Interviewer: The target is the surfactin synthase thioesterase subunit from Actinomycetes, or possibly one domain of it: MTDPVAAVADRWFQPETAPDAETRVFLFHYAGSGASIYRDWPPLIPADISTQCIQLPGRQERLNESMFTDVVPLVETIADRISAELDGRPYAVFGHCMGALIGYRLTVELAERGEQAPVLLGASAWAPKGFRTPPPEQLQVPQEKVVEWARGLGSLPDAVVNDPEAISLMMPAMRADLEVCASYADDGAAVPCPIVTYSADHDPLVDPEAMASWVPRTENYLGNRLFRGMGHFFIHEETTSITADFVRLLRGRVASR

The starting design is a 63-residue minibinder: MTFQDEQLVYFLASLEAVLGMPPGSPLSRLKERALEAAGISPETFRRFRDDYLREYFGDRRRR

How does it sit?

Designer: All structures and binding effects here come from computation, not from experiment. The binder's first helix runs from F3, against target H236, through F11, against target L169 and M170, to L19, against target L63. Its second helix meets target A159 and the stretch from D163 to A166. On the third, Y56 lies against target Q14, A35, S36 and R39.

Interviewer: What does F3M do in the first helix?

Designer: It is predicted to be harmful. Methionine still touches target H236, but a flexible chain probably suits that histidine less than a flat ring does. The starting design stays.

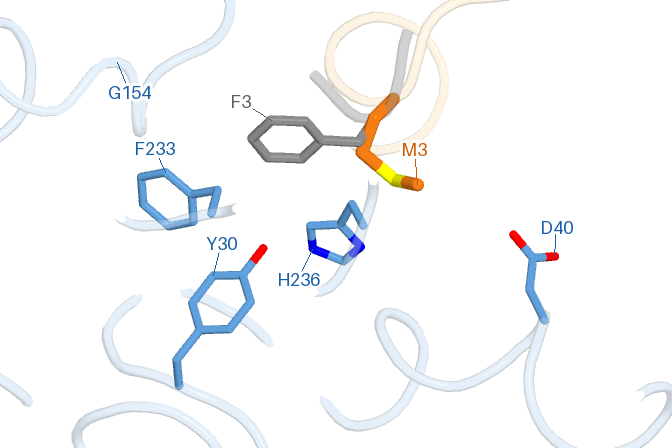
F3M near target F233 and H236, with the old side chain gray, the new one orange and target residues blue. Throughout, dashed lines are the polar contacts of just the one model drawn; the text counts only contacts that most of the models share.

Interviewer: And F3W, F11Y and R63Y together?

Designer: The modelled interface improves, and this variant becomes the running best. Tryptophan keeps target H236 and adds F233, while Y11 adds target R59 and Q60 to L169 and M170. Binder Y63 only grazes the target. Unedited binder Q7 gains hydrogen bonds to the backbone of target S36 and I37, though V18 and L19 leave target L63. The credit can't be divided from this variant alone.

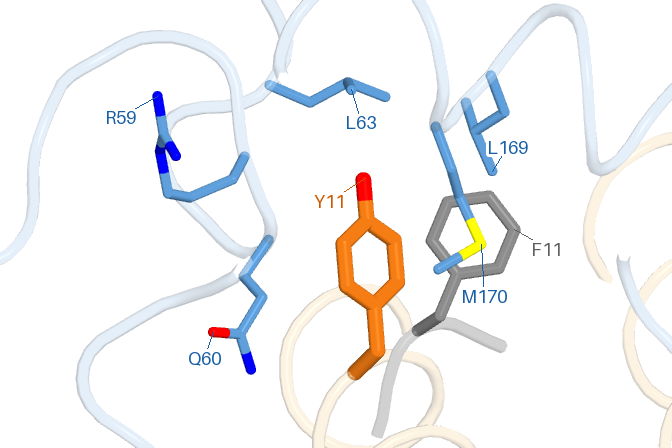
F11Y with target R59, Q60, L169 and M170.

Interviewer: What about D59E, in the binder's tail?

Designer: That is expected to hurt, so it is dropped. Neither acid holds a steady contact, yet the pose shifts and binder Q7 and S14 lose contacts with target S36 and Q60, respectively. Why it shifts is unclear.

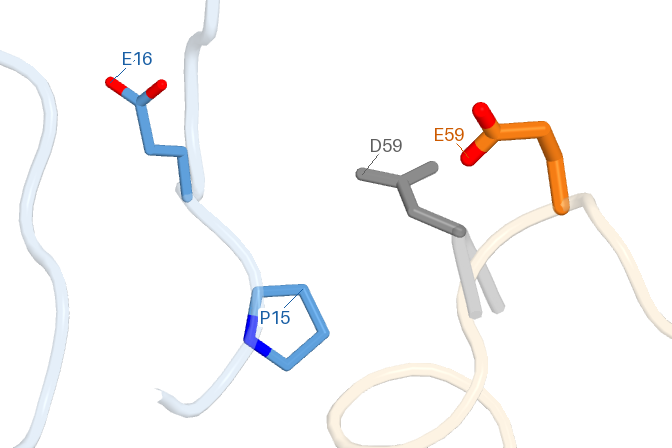
D59E near target P15 and E16.

Interviewer: How do Y11Q, L30H and D59M fare?

Designer: They bring a large predicted loss and are discarded. The binder can no longer be placed reliably. Replacing Y11, which lay against target L169 and M170, and L30, against E165 and A166, may remove too much nonpolar packing, but no edit is isolated.

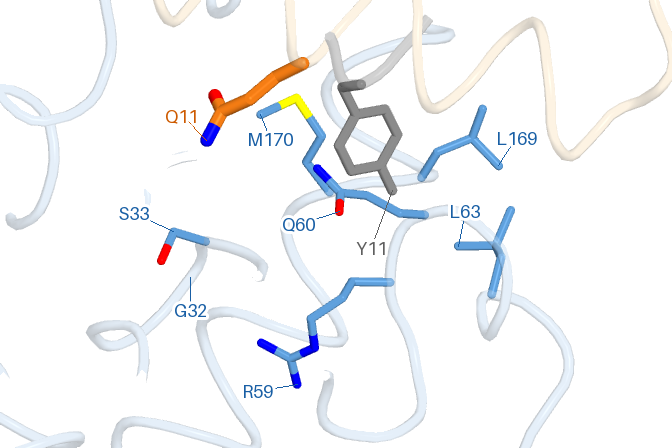
Y11Q near target Q60, L169 and M170.

Interviewer: And Q4Y, S14Y and R60F?

Designer: The calculation strongly disfavors them, and the running best stands. Binder Q4 had hydrogen-bonded to the backbone of target G154, S14 had bonded to target Q60, and R60 had touched target P15. Bulky rings might disrupt these sites, but without a dependable pose that is a guess.

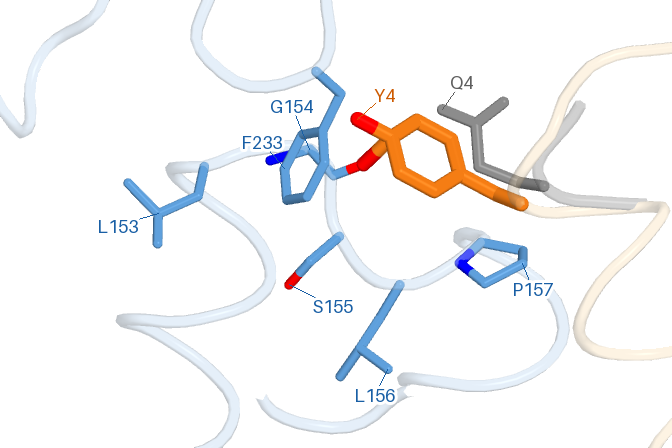
Q4Y near target G154 and P157.

Interviewer: What happens with A34L in the second helix?

Designer: It is predicted to be helpful and is carried forward. Alanine scarcely reached target A159, whereas leucine rests against A159, D163 and A166. The longer nonpolar chain seems to fill space beside the target's small alanines.

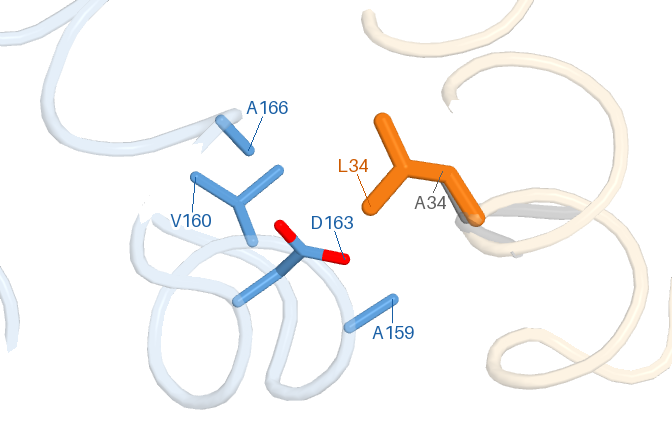
A34L with target A159, D163 and A166.

Interviewer: How about Q7E, L30M and E55R?

Designer: Together they are predicted to be harmless, but with no gain they aren't kept. Binder E7 gives up the backbone bonds to target S36 and I37 and forms a salt bridge with target R39, while R55 loses the bridge E55 had there. M30 additionally reaches target L169. The changes may offset each other.

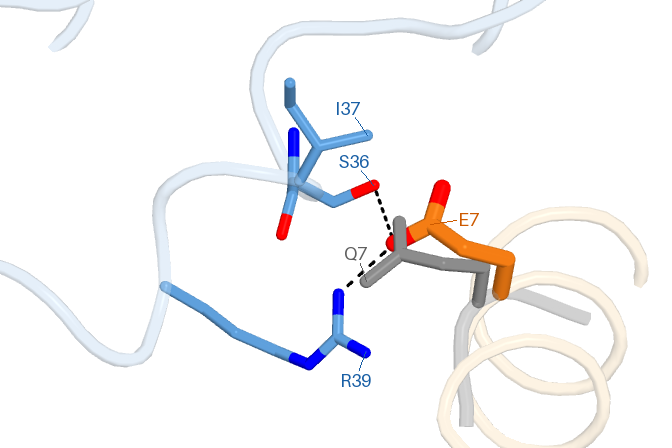
Q7E with target S36, I37 and R39.

Interviewer: And Y52L, E55Y and F57H in the third helix?

Designer: The modelled interface is about as good, so the running best remains. The pose shifts, with binder L52 leaving target S36 and R39, and H57 leaving target E61. Y55 trades the salt bridge for packing against target Q14, P15 and R39, which may compensate.

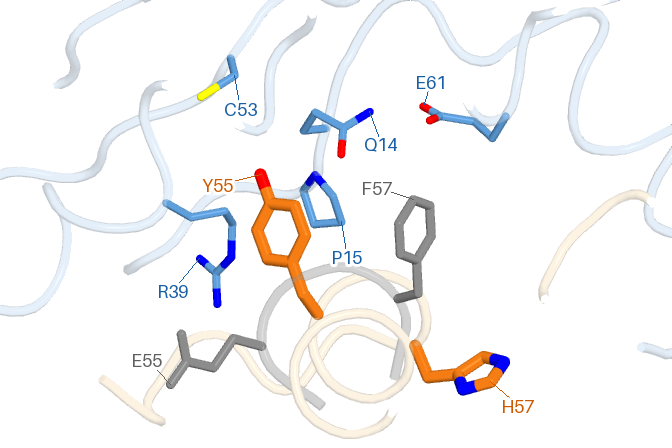
E55Y and F57H with target Q14, P15, R39 and E61.

Interviewer: What if W3F goes in alone?

Designer: The modelled interface deteriorates, and tryptophan stays. Phenylalanine keeps target H236 and picks up I37, but loses S155 and F233 as the pose moves. With the earlier methionine result, this suggests the site prefers a broad aromatic surface.

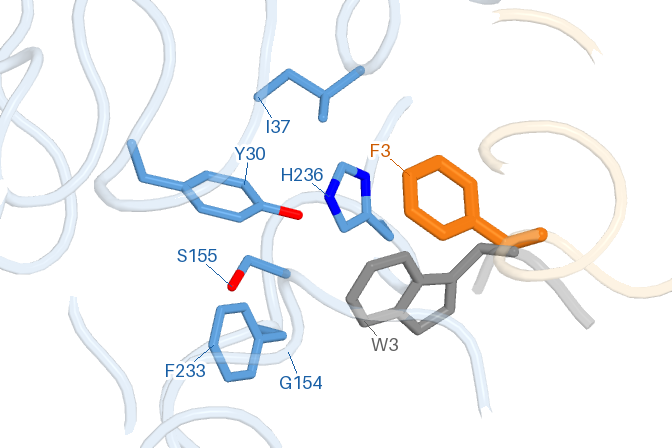
W3F with target I37, S155, F233 and H236.

Interviewer: What comes of V18K, P26E and Y63D?

Designer: The calculation is indifferent, and they are left behind. Binder K18 still touches target E61 but approaches the positive target R11, and E26 sits near the negative target E165. D63 has no lasting contact. These like-charge pairings appear tolerable, perhaps because they lie at the rim.

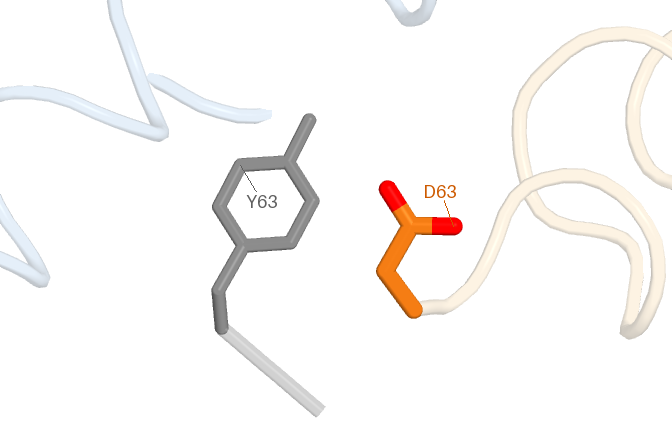
Y63D, with the old binder laid onto the new pose and no target residue close enough to draw.

Interviewer: And L15A, A38D and E55N?

Designer: A predicted loss, so none is retained. Binder L15 had packed against target Q60 and L63, while alanine only skims Q60 and E61. N55 loses the bridge to target R39, position 38 still just brushes target A159, and the pose shifts. Since other variants tolerate losing that bridge, I suspect the shortened leucine, though it isn't isolated.

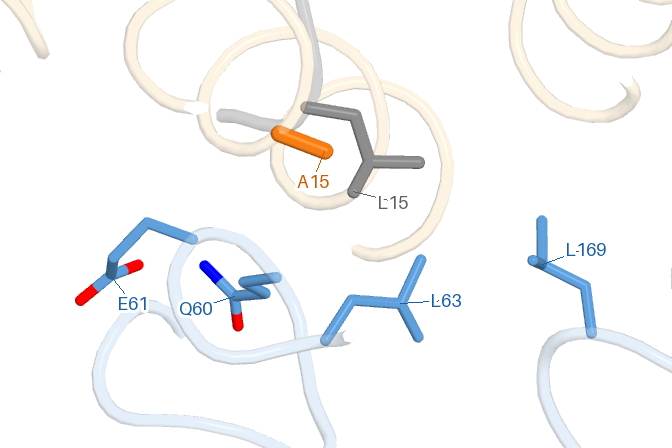
L15A with target Q60, E61 and L63.

Interviewer: What does Y56F do in the third helix?

Designer: It is expected to help, and becomes part of the running best. Tyrosine touched target Q14 and R39 and hydrogen-bonded to the R39 backbone. Phenylalanine gives up that bond but adds target A35, S36, Y38, P42 and C53. Without the hydroxyl, the ring apparently settles deeper into a fairly nonpolar pocket.

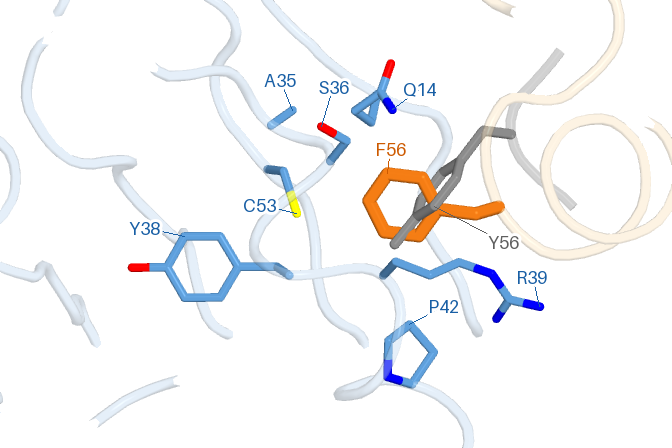
Y56F with target Q14, A35, Y38, R39, P42 and C53.

Interviewer: And F56R at the same position?

Designer: That is disfavored by the calculation, so phenylalanine stays. Arginine forms a salt bridge with target E61 but keeps only Q14 from the pocket. An ion pair evidently doesn't repay the lost packing.

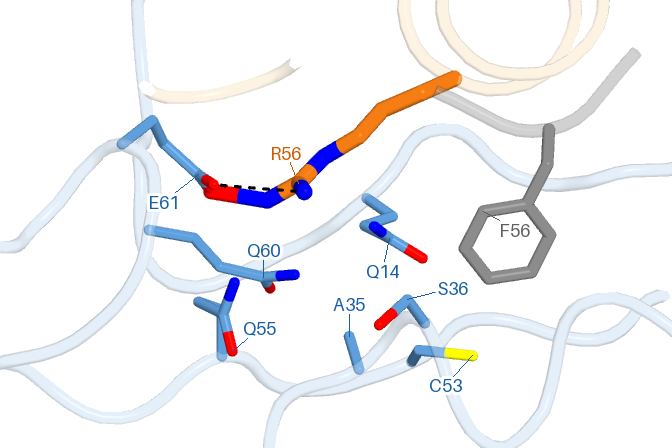
F56R with target Q14, C53 and E61.

Interviewer: How do W3F, L30I and Y63R fare together?

Designer: The modelled interface deteriorates sharply, and all are set aside. Binder F3 again misses target F233, and I30 keeps target E165 but loses A166. Position 63 has no steady contact either way. W3F alone cost less in an earlier design, so the other edits may add to the damage.

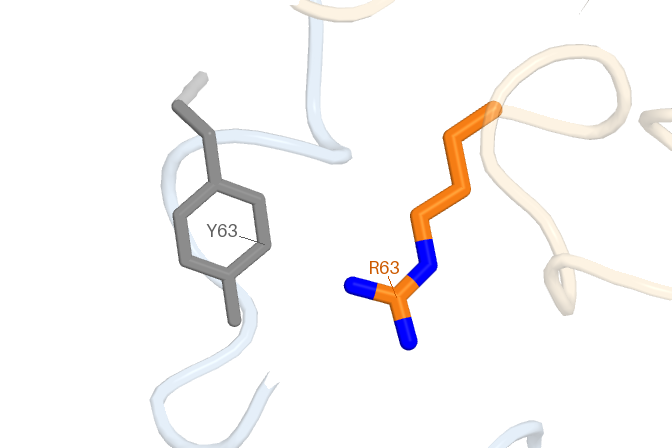
Y63R, with the old binder laid onto the new pose and no target residue near enough to show.

Interviewer: What about Y11F?

Designer: It is predicted to be harmful, so tyrosine is kept. Phenylalanine holds target M170 but loses both the packing on target Q60 and the hydrogen bond to its backbone. Binder S14 and L15 lose contacts with Q60 too. Here the hydroxyl seems to anchor the helix against a target loop.

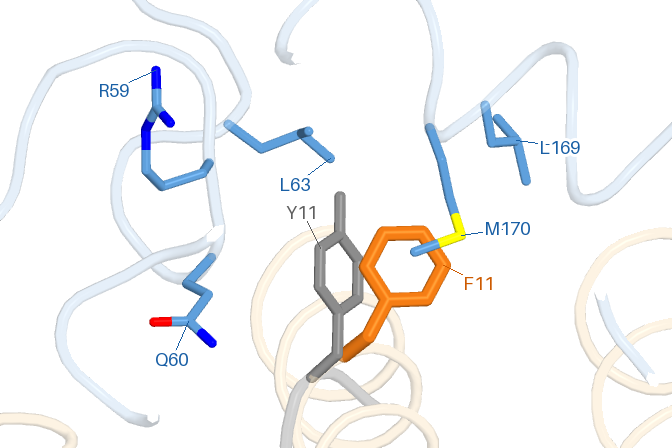
Y11F with target Q60, L169 and M170.

Interviewer: And A37V in the second helix?

Designer: It is predicted to be neutral, and alanine stays. Both side chains touch target A159, so the extra bulk finds no new partner.

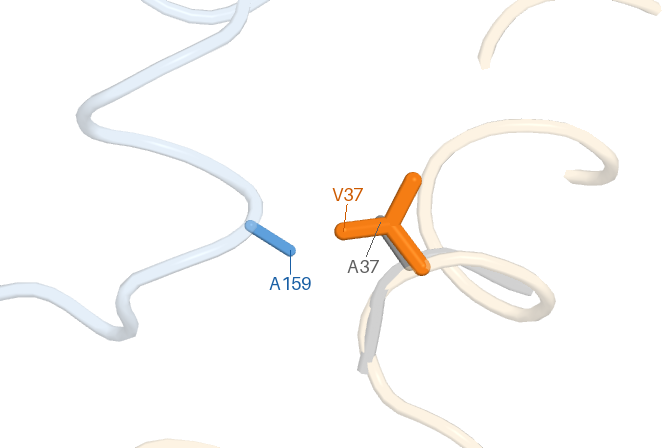
A37V beside target A159.

Interviewer: Which design comes out best overall?

Designer: The one carrying F3W, F11Y, A34L, Y56F and R63Y, a large predicted gain over the start, with a confidently modelled interface: MTWQDEQLVYYLASLEAVLGMPPGSPLSRLKERLLEAAGISPETFRRFRDDYLREFFGDRRRY

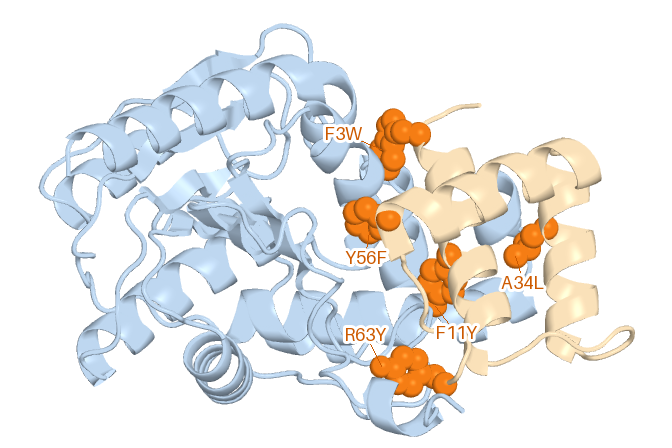
The whole final complex, target pale blue and binder pale orange, with side chains that differ from the start as orange spheres.

Interviewer: So what does this target want from a binder?

Designer: The predictions favor tryptophan at binder position 3, against target F233 and H236, and tyrosine at 11, bonding to the target Q60 backbone. They favor leucine at 34, beside target A159 and A166, and phenylalanine at 56, in the pocket by target Y38, P42 and C53. With less direct evidence, they support keeping polar Q4 and S14 and nonpolar L15 and L30 on the binder.

They disfavor smaller side chains at binder position 3, removing the hydroxyl at 11, and a hydroxyl or positive charge at 56. Salt bridges to target R39 look interchangeable, but even an edit with no steady contact, such as D59E, can unsettle the modelled pose.